The surface that the binder covers on endoribonuclease YbeY, from a Chloroflexota bacterium, is mostly greasy: exposed strands rich in leucine, isoleucine and valine, with loops beside them carrying aromatic rings and acidic side chains. Arginines and histidines add polar spots around it. YbeY is a conserved bacterial enzyme that takes part in processing ribosomal RNA.

Target sequence: MILIIVQENFRELVADQILTSAAEAVLLECEVQDSPSLLVRITDDEELKSLNLQYRGINKTTDVLSFPTDFTDPDLESRYLGDIVISYSRAEEQAQKRGHFIEAELQLLVVHGVLHLLGYDHGELKEKEEMWSIQSRILGKLGLDIDVEDK

The binder is a 64-residue miniprotein.

Starting binder sequence: MLETVIEIFNSLSEEQQEEVIRILAKNSDELIEIYKKTKDKEIMLFFYKFRIYIVGKGRKKPKV

Folding the sequences together gives this model.
């Protein structure tokens, strides 16, 4: 139940499977049992900047935004976690800087985004350590050797 | 079309708005199946943008 929407300019550059595999790995690691749905959008810096300004008041682009759903209905067979929006060009720049492929960076950002949808955060030191630990395990299971603590 | 739908949504009571959100959340799998059948990117972009608007409207700030 993972929906992928890739902006036309990037459609041929992104395989849906790398995104769905990353999201599924998070759901599996966190032992999510109700088979929830979520959406991953791959888009450009202009859209991310627009969303960041509109919903966070920050007039800058970013690599990822996660829009958690605060709605819960116990009668639903399947729940909707929310939306993850990723800038392809920002991810590409970060991958080059970090010395790995774009696919690895996109998977990192999806993992990070799904953890946010599940209620993890990194505003407090204790929260950050927990989120970082889970993120590292998931990336390892995806076969990615990525250092997620970006100083 | 999106702007018109947003105007209609904003004209609803808070209770009606919550019911729309509930219906959309309940039918997430059906929306995915509609996309798979039609492959109409405009329909899927419409739902994506509408969901972002609903989630962002006075509820929680998105996370980075």
């Amino acid at each position: 139940m993972i929906l992928i929407i890739v902006q036309e300019n990037f459609r041929e550059l992104v395989a849906d499977q790398i995104l769905t595999s990353a999201a599924e790995a998070v759901l599996l690691e966190c032992e999510v049992q109700d088979s929830p749905s979520l959406l991953v959008r791959i888009t450009d810096d202009e859209e991310l900047k627009s969303l960041n300004l509109q919903y966070r008041g920050i007039n800058k682009t970013t690599d990822v935004l996660s829009f958690p759903t605060d709605f819960t209905d116990p009668d639903l067979e399947s729940r909707y976690l929310g939306d993850i929006v990723i800038s392809y060009s920002r991810a590409e720049e970060q991958a080059q800087k970090r010395g790995h492929f774009i696919e690895a960076e996109l998977q990192l950002l999806v993992v990070h985004g799904v953890l946010h949808l599940l209620g993890y955060d990194h505003g407090e030191l204790k929260e950050k350590e927990e989120m970082w630990s889970i993120q590292s395990r998931i990336l390892g299971k995806l076969g990615l050797d990525i250092d997620v603590e970006d100083k | 079309m999106l702007e018109t739908v947003i105007e209609i949504f904003n004209s609803l009571s808070e209770e009606q708005q919550e019911e729309v959100i509930r219906i959309l959340a309940k039918n997430s799998d059906e929306l995915i199946e509609i996309y798979k059948k039609t492959k109409d990117k405009e329909i899927m972009l419409f739902f994506y943008k509408f969901r972002i608007y609903i989630v962002g409207k006075g509820r929680k700030k998105p996370k980075v």

On the target, the strand residues include Met1, Leu3, Ile5, Leu39 and Arg41, and the loops include Asp70, Phe71, Asp73 and Tyr80. Structures and outcomes alike are computed, not measured: a model generates each interface, and scoring it predicts the effect on binding. At the outset, the model cannot place the binder on the target with any confidence. Each mutant is made from the running best and compared with it.

## Pro62Tyr

What does an aromatic ring do at position 62, in the binder's C-terminal loop? Pro62Tyr scores level with the running best, so the starting design stays. Neither version is placed reliably on the target, so there are no trustworthy contacts to compare. The result says little about the loop itself.

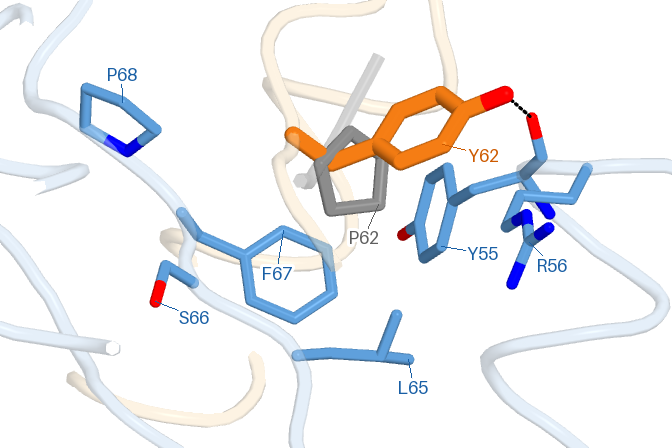
Pro62Tyr near target residues Tyr55, Arg56, Leu65 and Phe67, with the old side chain in gray, the new one in orange and the target in blue. Throughout, dashed lines are the polar contacts of just the one model drawn; the text follows the consensus of the predictions, so the two can differ.

## Ile52Leu

Does it matter which branched, greasy side chain sits at position 52 in the binder's third helix? Ile52Leu makes no real difference to predicted binding, and the starting design is kept. The swap preserves size and greasiness, and again neither version has a dependable pose from which to read contacts.

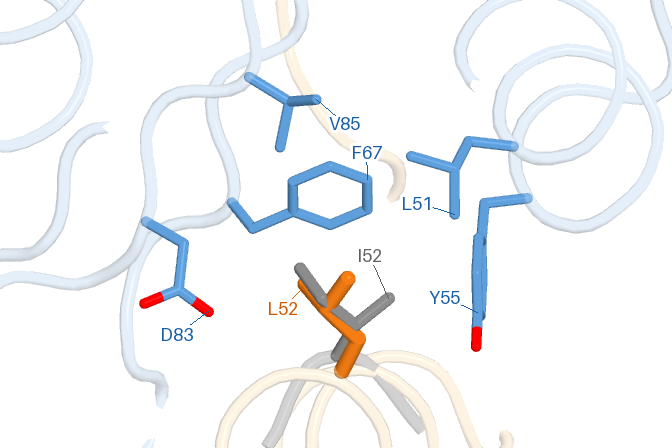
Ile52Leu near target residues Leu51, Tyr55 and Phe67.

## Asp29Pro + Lys41Glu

What if helix 2 receives a proline at position 29 while helix 3 trades a positive charge for a negative one at 41? This mutant is predicted to improve binding by a large margin and becomes the running best. A readable interface now appears. Pro29 rests against the target's Ser37 and Tyr80, while Glu41 touches Ile5 and forms a salt bridge with Arg11. Opposite charges probably help at 41, but the two swaps arrive together, so neither can claim the gain.

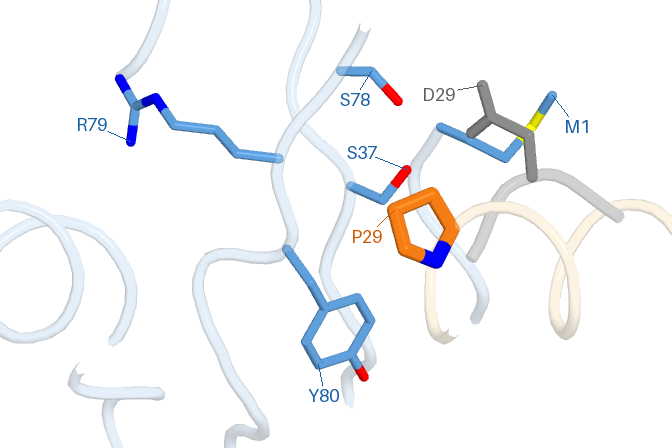
Asp29Pro near target residues Met1, Ser37, Ser78, Arg79 and Tyr80.

## Glu33Lys

How does reversing the charge at position 33, in helix 2, change matters? Glu33Lys ranks better, and it is carried forward. The old glutamate makes only slight contact with the target's Met1, whereas the lysine lies firmly against it. The likely reason is length: lysine's longer chain can cover more of the methionine.

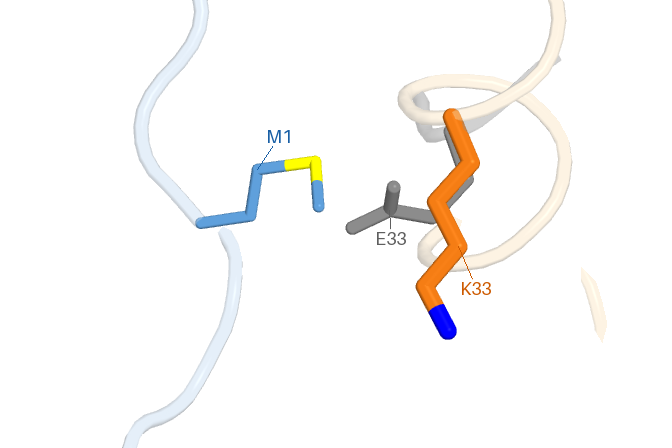
Glu33Lys beside target residue Met1.

## Lys33Leu + Leu45Lys + Val55Ile

Can leucine replace the new lysine at 33 while, in helix 3, lysine enters at 45 and isoleucine at 55? The mutant scores far below the running best, which stands. Before the swaps, Lys33 covers Met1, Leu45 lies on the target's Arg41, and Val55 meets Phe67 and Pro68. Afterwards the confident placement is gone. Lys45 would bring a positive charge towards Arg41, a plausible source of repulsion, though the trio hides each swap's share.

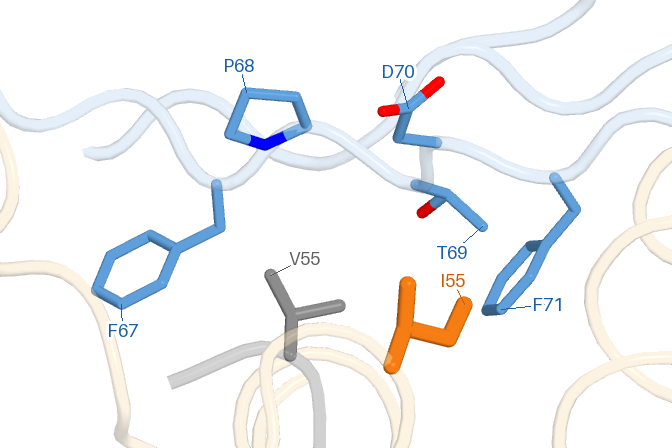
Val55Ile, laid onto the earlier design's pose, near target residues Phe67, Pro68 and Phe71.

## Ile32Met + Ile52Gln + Lys57Ser

What follows when helix 2 takes methionine at 32, and helix 3 takes glutamine at 52 and serine at 57? Affinity is expected to be reduced, and the running best remains. Yet the contacts hold up: Met32 keeps Met1, Leu3 and Tyr80 and adds Ile2 and Ser37, Gln52 keeps Tyr55 and Phe67 and adds Leu51, and residue 57 only grazes Tyr55 either way. The contacts therefore don't explain the drop. One possibility is that polar Gln52 suits its greasy neighbors poorly.

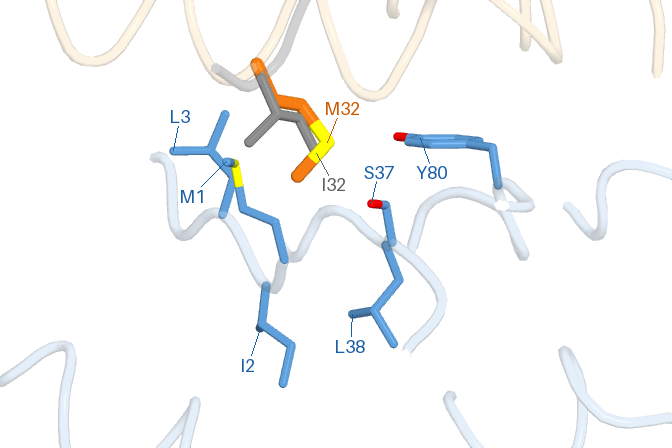
Ile32Met near target residues Met1, Ile2, Leu3, Ser37 and Tyr80.

## Tyr48Arg + Ile52Met

How does helix 3 fare with arginine at 48 and methionine at 52? Binding is predicted to be severely impaired, so the swaps are dropped. In the running best, Tyr48 lies over the target's Arg41, Asp83 and Val85 and hydrogen-bonds to Glu47, while Ile52 fits against Tyr55 and Phe67. The mutant loses its reliable pose. Putting Arg48 near Arg41 sets like charges together, which may contribute, but Ile52Met is not tested apart from it.

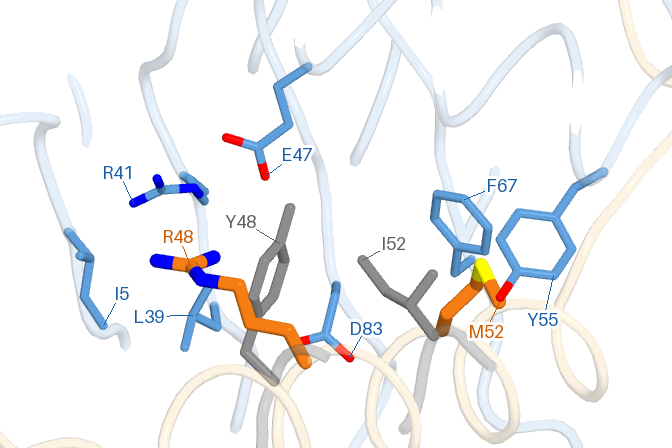
Tyr48Arg and Ile52Met, laid onto the earlier design's pose, near target residues Arg41, Glu47, Tyr55, Phe67 and Asp83.

## Gly56Glu + Arg59Met

What happens if the glycine near the end of helix 3 becomes glutamate and Arg59, in the following loop, becomes methionine? This mutant ranks far worse, and the running best is unchanged. Glu56 actually gains a fuller contact with the target's Tyr55. Arg59, however, had touched Pro68 and formed a salt bridge with Asp70, and Met59 keeps no lasting contact. An uncharged side chain cannot replace that salt bridge, which may be part of the loss.

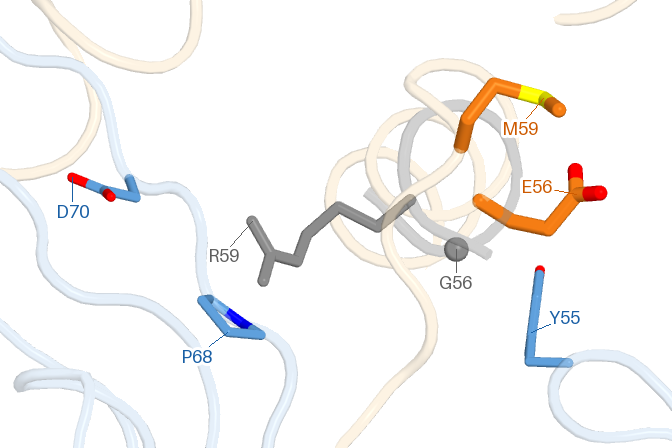
Gly56Glu and Arg59Met near target residues Tyr55, Pro68 and Asp70.

## Leu45Val + Arg59Tyr + Pro62Tyr

Do valine at 45 in helix 3 and tyrosines at 59 and 62 in the loop serve the interface? The mutant scores below the running best, which is retained. Val45 loses Arg41, and Tyr59 loses Pro68 and Asp70. Pro62 had nestled among the target's Tyr55, Arg56, Leu65 and Phe67, but Tyr62 meets only Arg56 and Leu65, and weakly. Elsewhere, Met44 leaves Leu39 and Lys63 leaves Asp121. Valine's shorter side chain may explain the loss at 45; the swaps' separate effects are unknown.

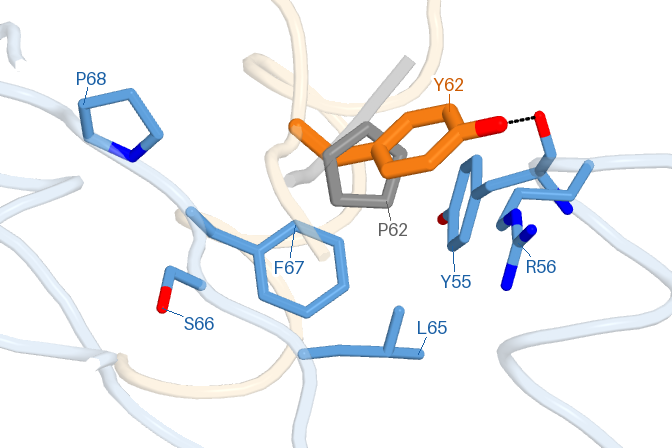
Pro62Tyr near target residues Tyr55, Arg56, Leu65 and Phe67.

## Tyr35Ile + Lys36Glu + Val64Pro

What do isoleucine at 35 and glutamate at 36, both in helix 2, do alongside proline at 64 in the tail? Together they are predicted to impair binding, and none is kept. Ile35 has a weaker hold on Leu3 than Tyr35 had, and Glu36 moves from Met1 to Leu3. Pro64 keeps its contact with the target's Arg56 and its backbone hydrogen bonds to His112, His116 and His122. Pro29, Glu41 and Met44 each lose a contact, while Phe47 gains Leu39. The smaller side chain at 35 may matter, but the trio cannot settle it.

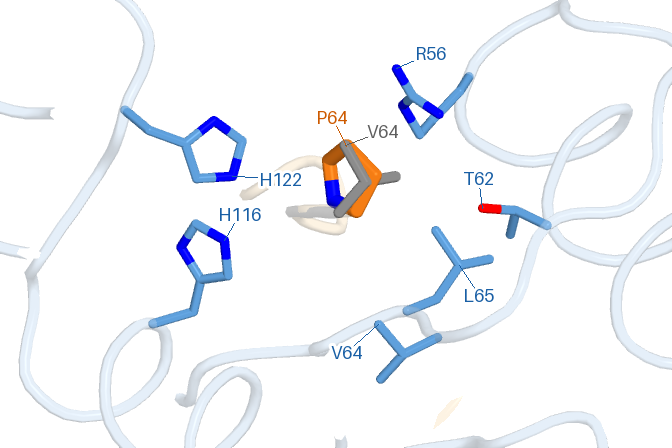
Val64Pro near target residues Arg56, Leu65, His116 and His122.

## Met44Ser

How does a small polar residue work at position 44 in helix 3? Met44Ser ranks far worse, so methionine stays. Met44 sits against Leu3, Ile5 and Leu39, a wholly greasy patch of the target, and with serine the confident pose disappears. Serine is probably too small and too polar to fill that space, and here the swap stands alone.

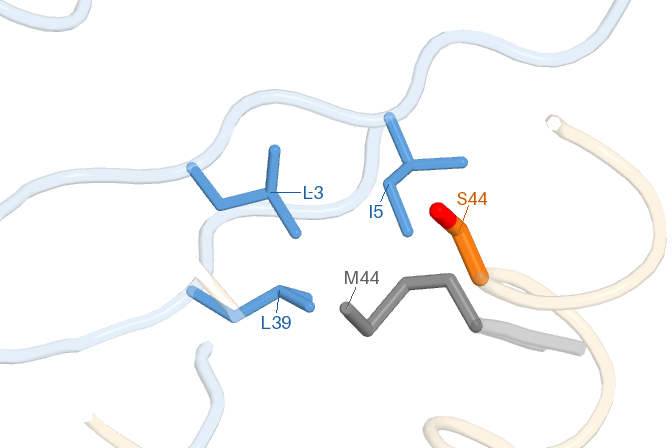
Met44Ser near target residues Leu3, Ile5 and Leu39.

## Tyr35Phe

Can position 35 in helix 2 do without tyrosine's hydroxyl group? Tyr35Phe is expected to reduce affinity greatly, and the running best keeps its tyrosine. Phe35 no longer holds on to Leu3, and Glu41, Met44 and Leu45 lose contacts with Ile5, Leu39 and Arg41. Why so small a change costs so much is unclear, since Tyr35 shows no hydrogen bond to the target.

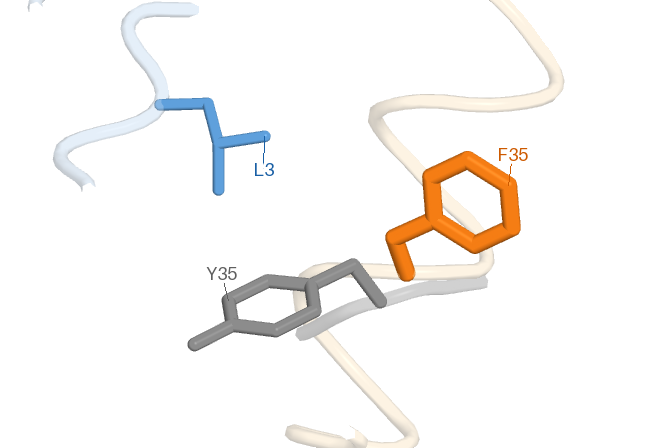
Tyr35Phe beside target residue Leu3.

## Ala25Ile

What does a larger greasy side chain bring to position 25 in helix 2? Ala25Ile is predicted to enhance affinity, and it joins the running best. Ala25 already touches the target's Phe71; Ile25 keeps that contact and adds Thr69. Arg51 also gains Asp83, although Val55 lets go of Pro68. The extra bulk probably fills space beside Phe71.

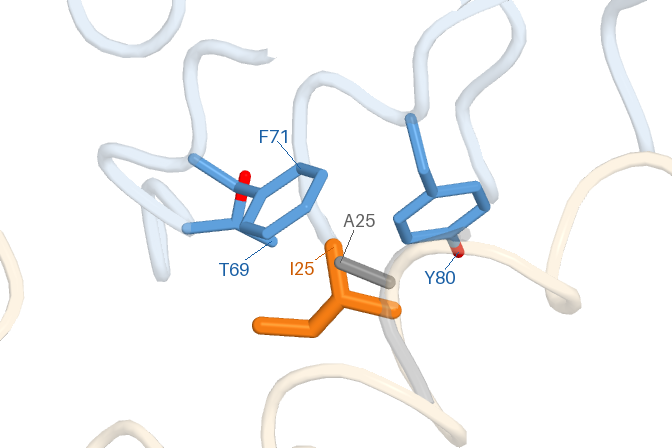
Ala25Ile near target residues Thr69, Phe71 and Tyr80.

## Arg59Gly

Is the arginine at loop position 59 dispensable by now? On its own, Arg59Gly scores far below the running best and is set aside. Neither residue makes a lasting contact in this comparison, so direct contacts at 59 explain nothing. The binder does shift: Ile21 gains Phe71, Arg22 gains Leu76 and Ile25 gains Tyr80, while Ile25 loses Thr69, Lys26 loses Leu76 and Ser28 loses Tyr80.

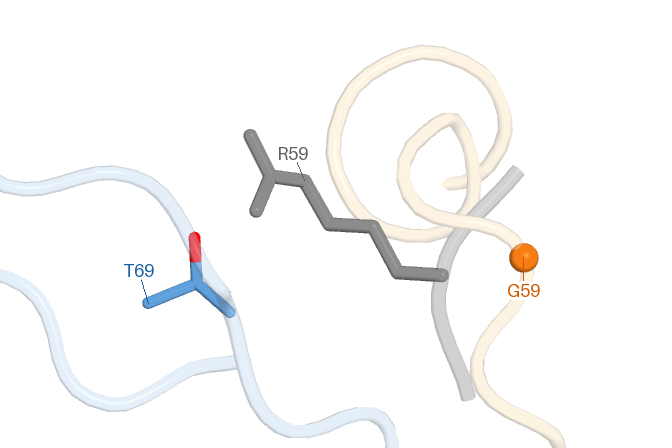
Arg59Gly near target residue Thr69.

## Tyr48Leu + Ile54Val + Gly56Val

What becomes of helix 3 with leucine at 48 and valines at 54 and 56? Binding is predicted to be strongly impaired, and the running best holds its place. Tyr48 had covered Leu39, Arg41, Asp83 and Val85 and hydrogen-bonded to the target's Glu47, but Leu48 reaches none of them. The mutant sits in another pose altogether, so these losses may follow from the move rather than cause it.

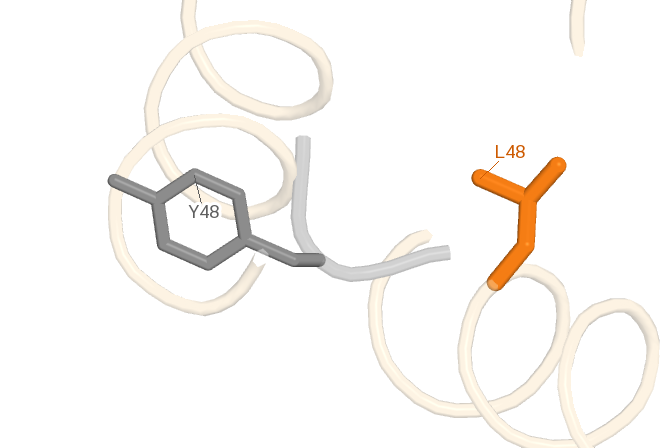
Tyr48Leu, with the old binder laid onto the new pose and no target residue close enough to be drawn.

## Met44Ile + Tyr48Leu + Arg59Gly

And if leucine at 48 is combined with isoleucine at 44 and glycine at 59? This mutant ranks better and becomes the running best. Ile44 keeps Leu3 and Leu39 but gives up Ile5. Leu48 keeps Leu39, Arg41 and Asp83, without Val85 or the hydrogen bond to Glu47. Position 59 still makes no lasting contact. Tyr35 gains Ile5, while Glu41 loses it and Arg51 loses its packing against Asp83. The contacts don't clearly explain the gain, which belongs to the set.

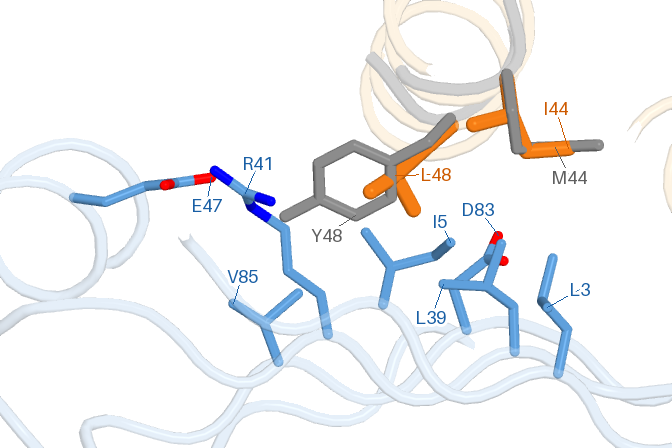
Met44Ile and Tyr48Leu near target residues Leu3, Ile5, Leu39, Arg41 and Asp83.

## Gly56Val

Can position 56 in helix 3 carry a valine when nothing else changes? Gly56Val ranks far worse, leaving the running best as it was. Gly56 only brushes the target's Tyr55, yet with valine the binder settles in a different pose and that touch is lost. Added bulk may not fit here, which would also suit the poor result with glutamate.

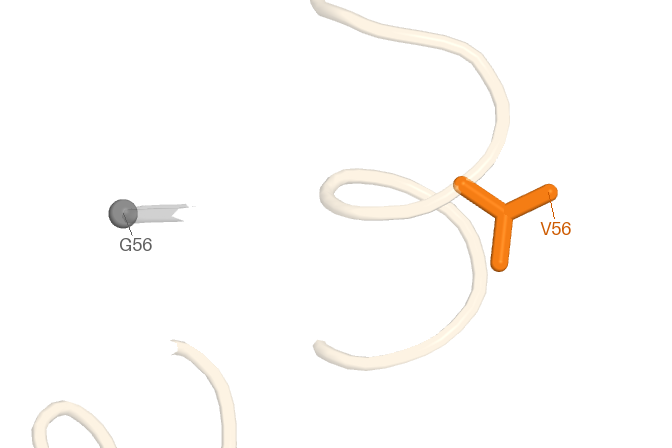
Gly56Val, with the old binder laid onto the new pose and no target residue close enough to be drawn.

## What this target wants

The overall best is the mutant that combines Met44Ile, Tyr48Leu and Arg59Gly with the earlier Ala25Ile, Asp29Pro, Glu33Lys and Lys41Glu. It is predicted to bind far better than the starting design, through a confidently modelled interface.

Final binder sequence: MLETVIEIFNSLSEEQQEEVIRILIKNSPELIKIYKKTKDEEIILFFLKFRIYIVGKGGKKPKV

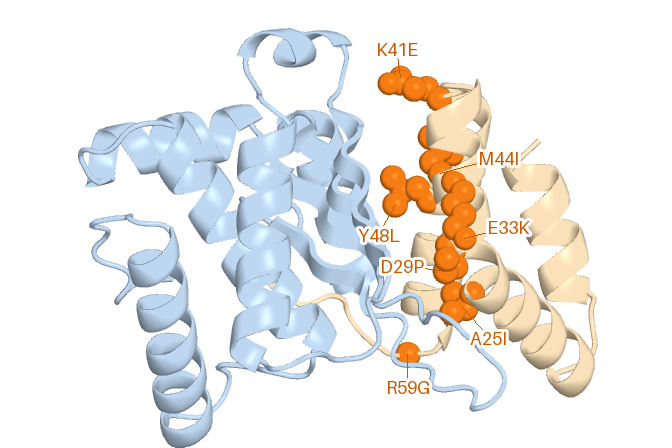
The whole final complex, with the target in pale blue, the binder in pale orange and the side chains that differ from the start as orange spheres.

The predictions favor greasy side chains in the middle of the interface. Position 44 wants one against Leu3 and Leu39: isoleucine is accepted within a winning set, while serine alone fails. Ile25 suits Thr69 and Phe71. Leu45, Ile52 and Pro62 are best left alone, though their replacements on the placed binder were tested only in groups. Position 48 accepts leucine in one set but not in another, and arginine there fares badly in a pair.

Around that core, charge should match the target. Glu41 pairs with Arg11, Arg22 with Asp73, Arg51 with Asp83 and Lys63 with Asp121. Lysines at 33 and 36 cover Met1, and Lys36 also hydrogen-bonds to the backbone of Ile2. The tail's Val64 adds backbone hydrogen bonds to the three histidines.

Some positions call for caution. Tyr35 should stay, even though its contacts don't show why phenylalanine fails. Gly56 should stay small. Glycine at 59 depends on its setting: harmful alone, acceptable beside Ile44 and Leu48. Above all, avoid polar residues facing the greasy strands, positive charges near Arg41, and bulk at 56.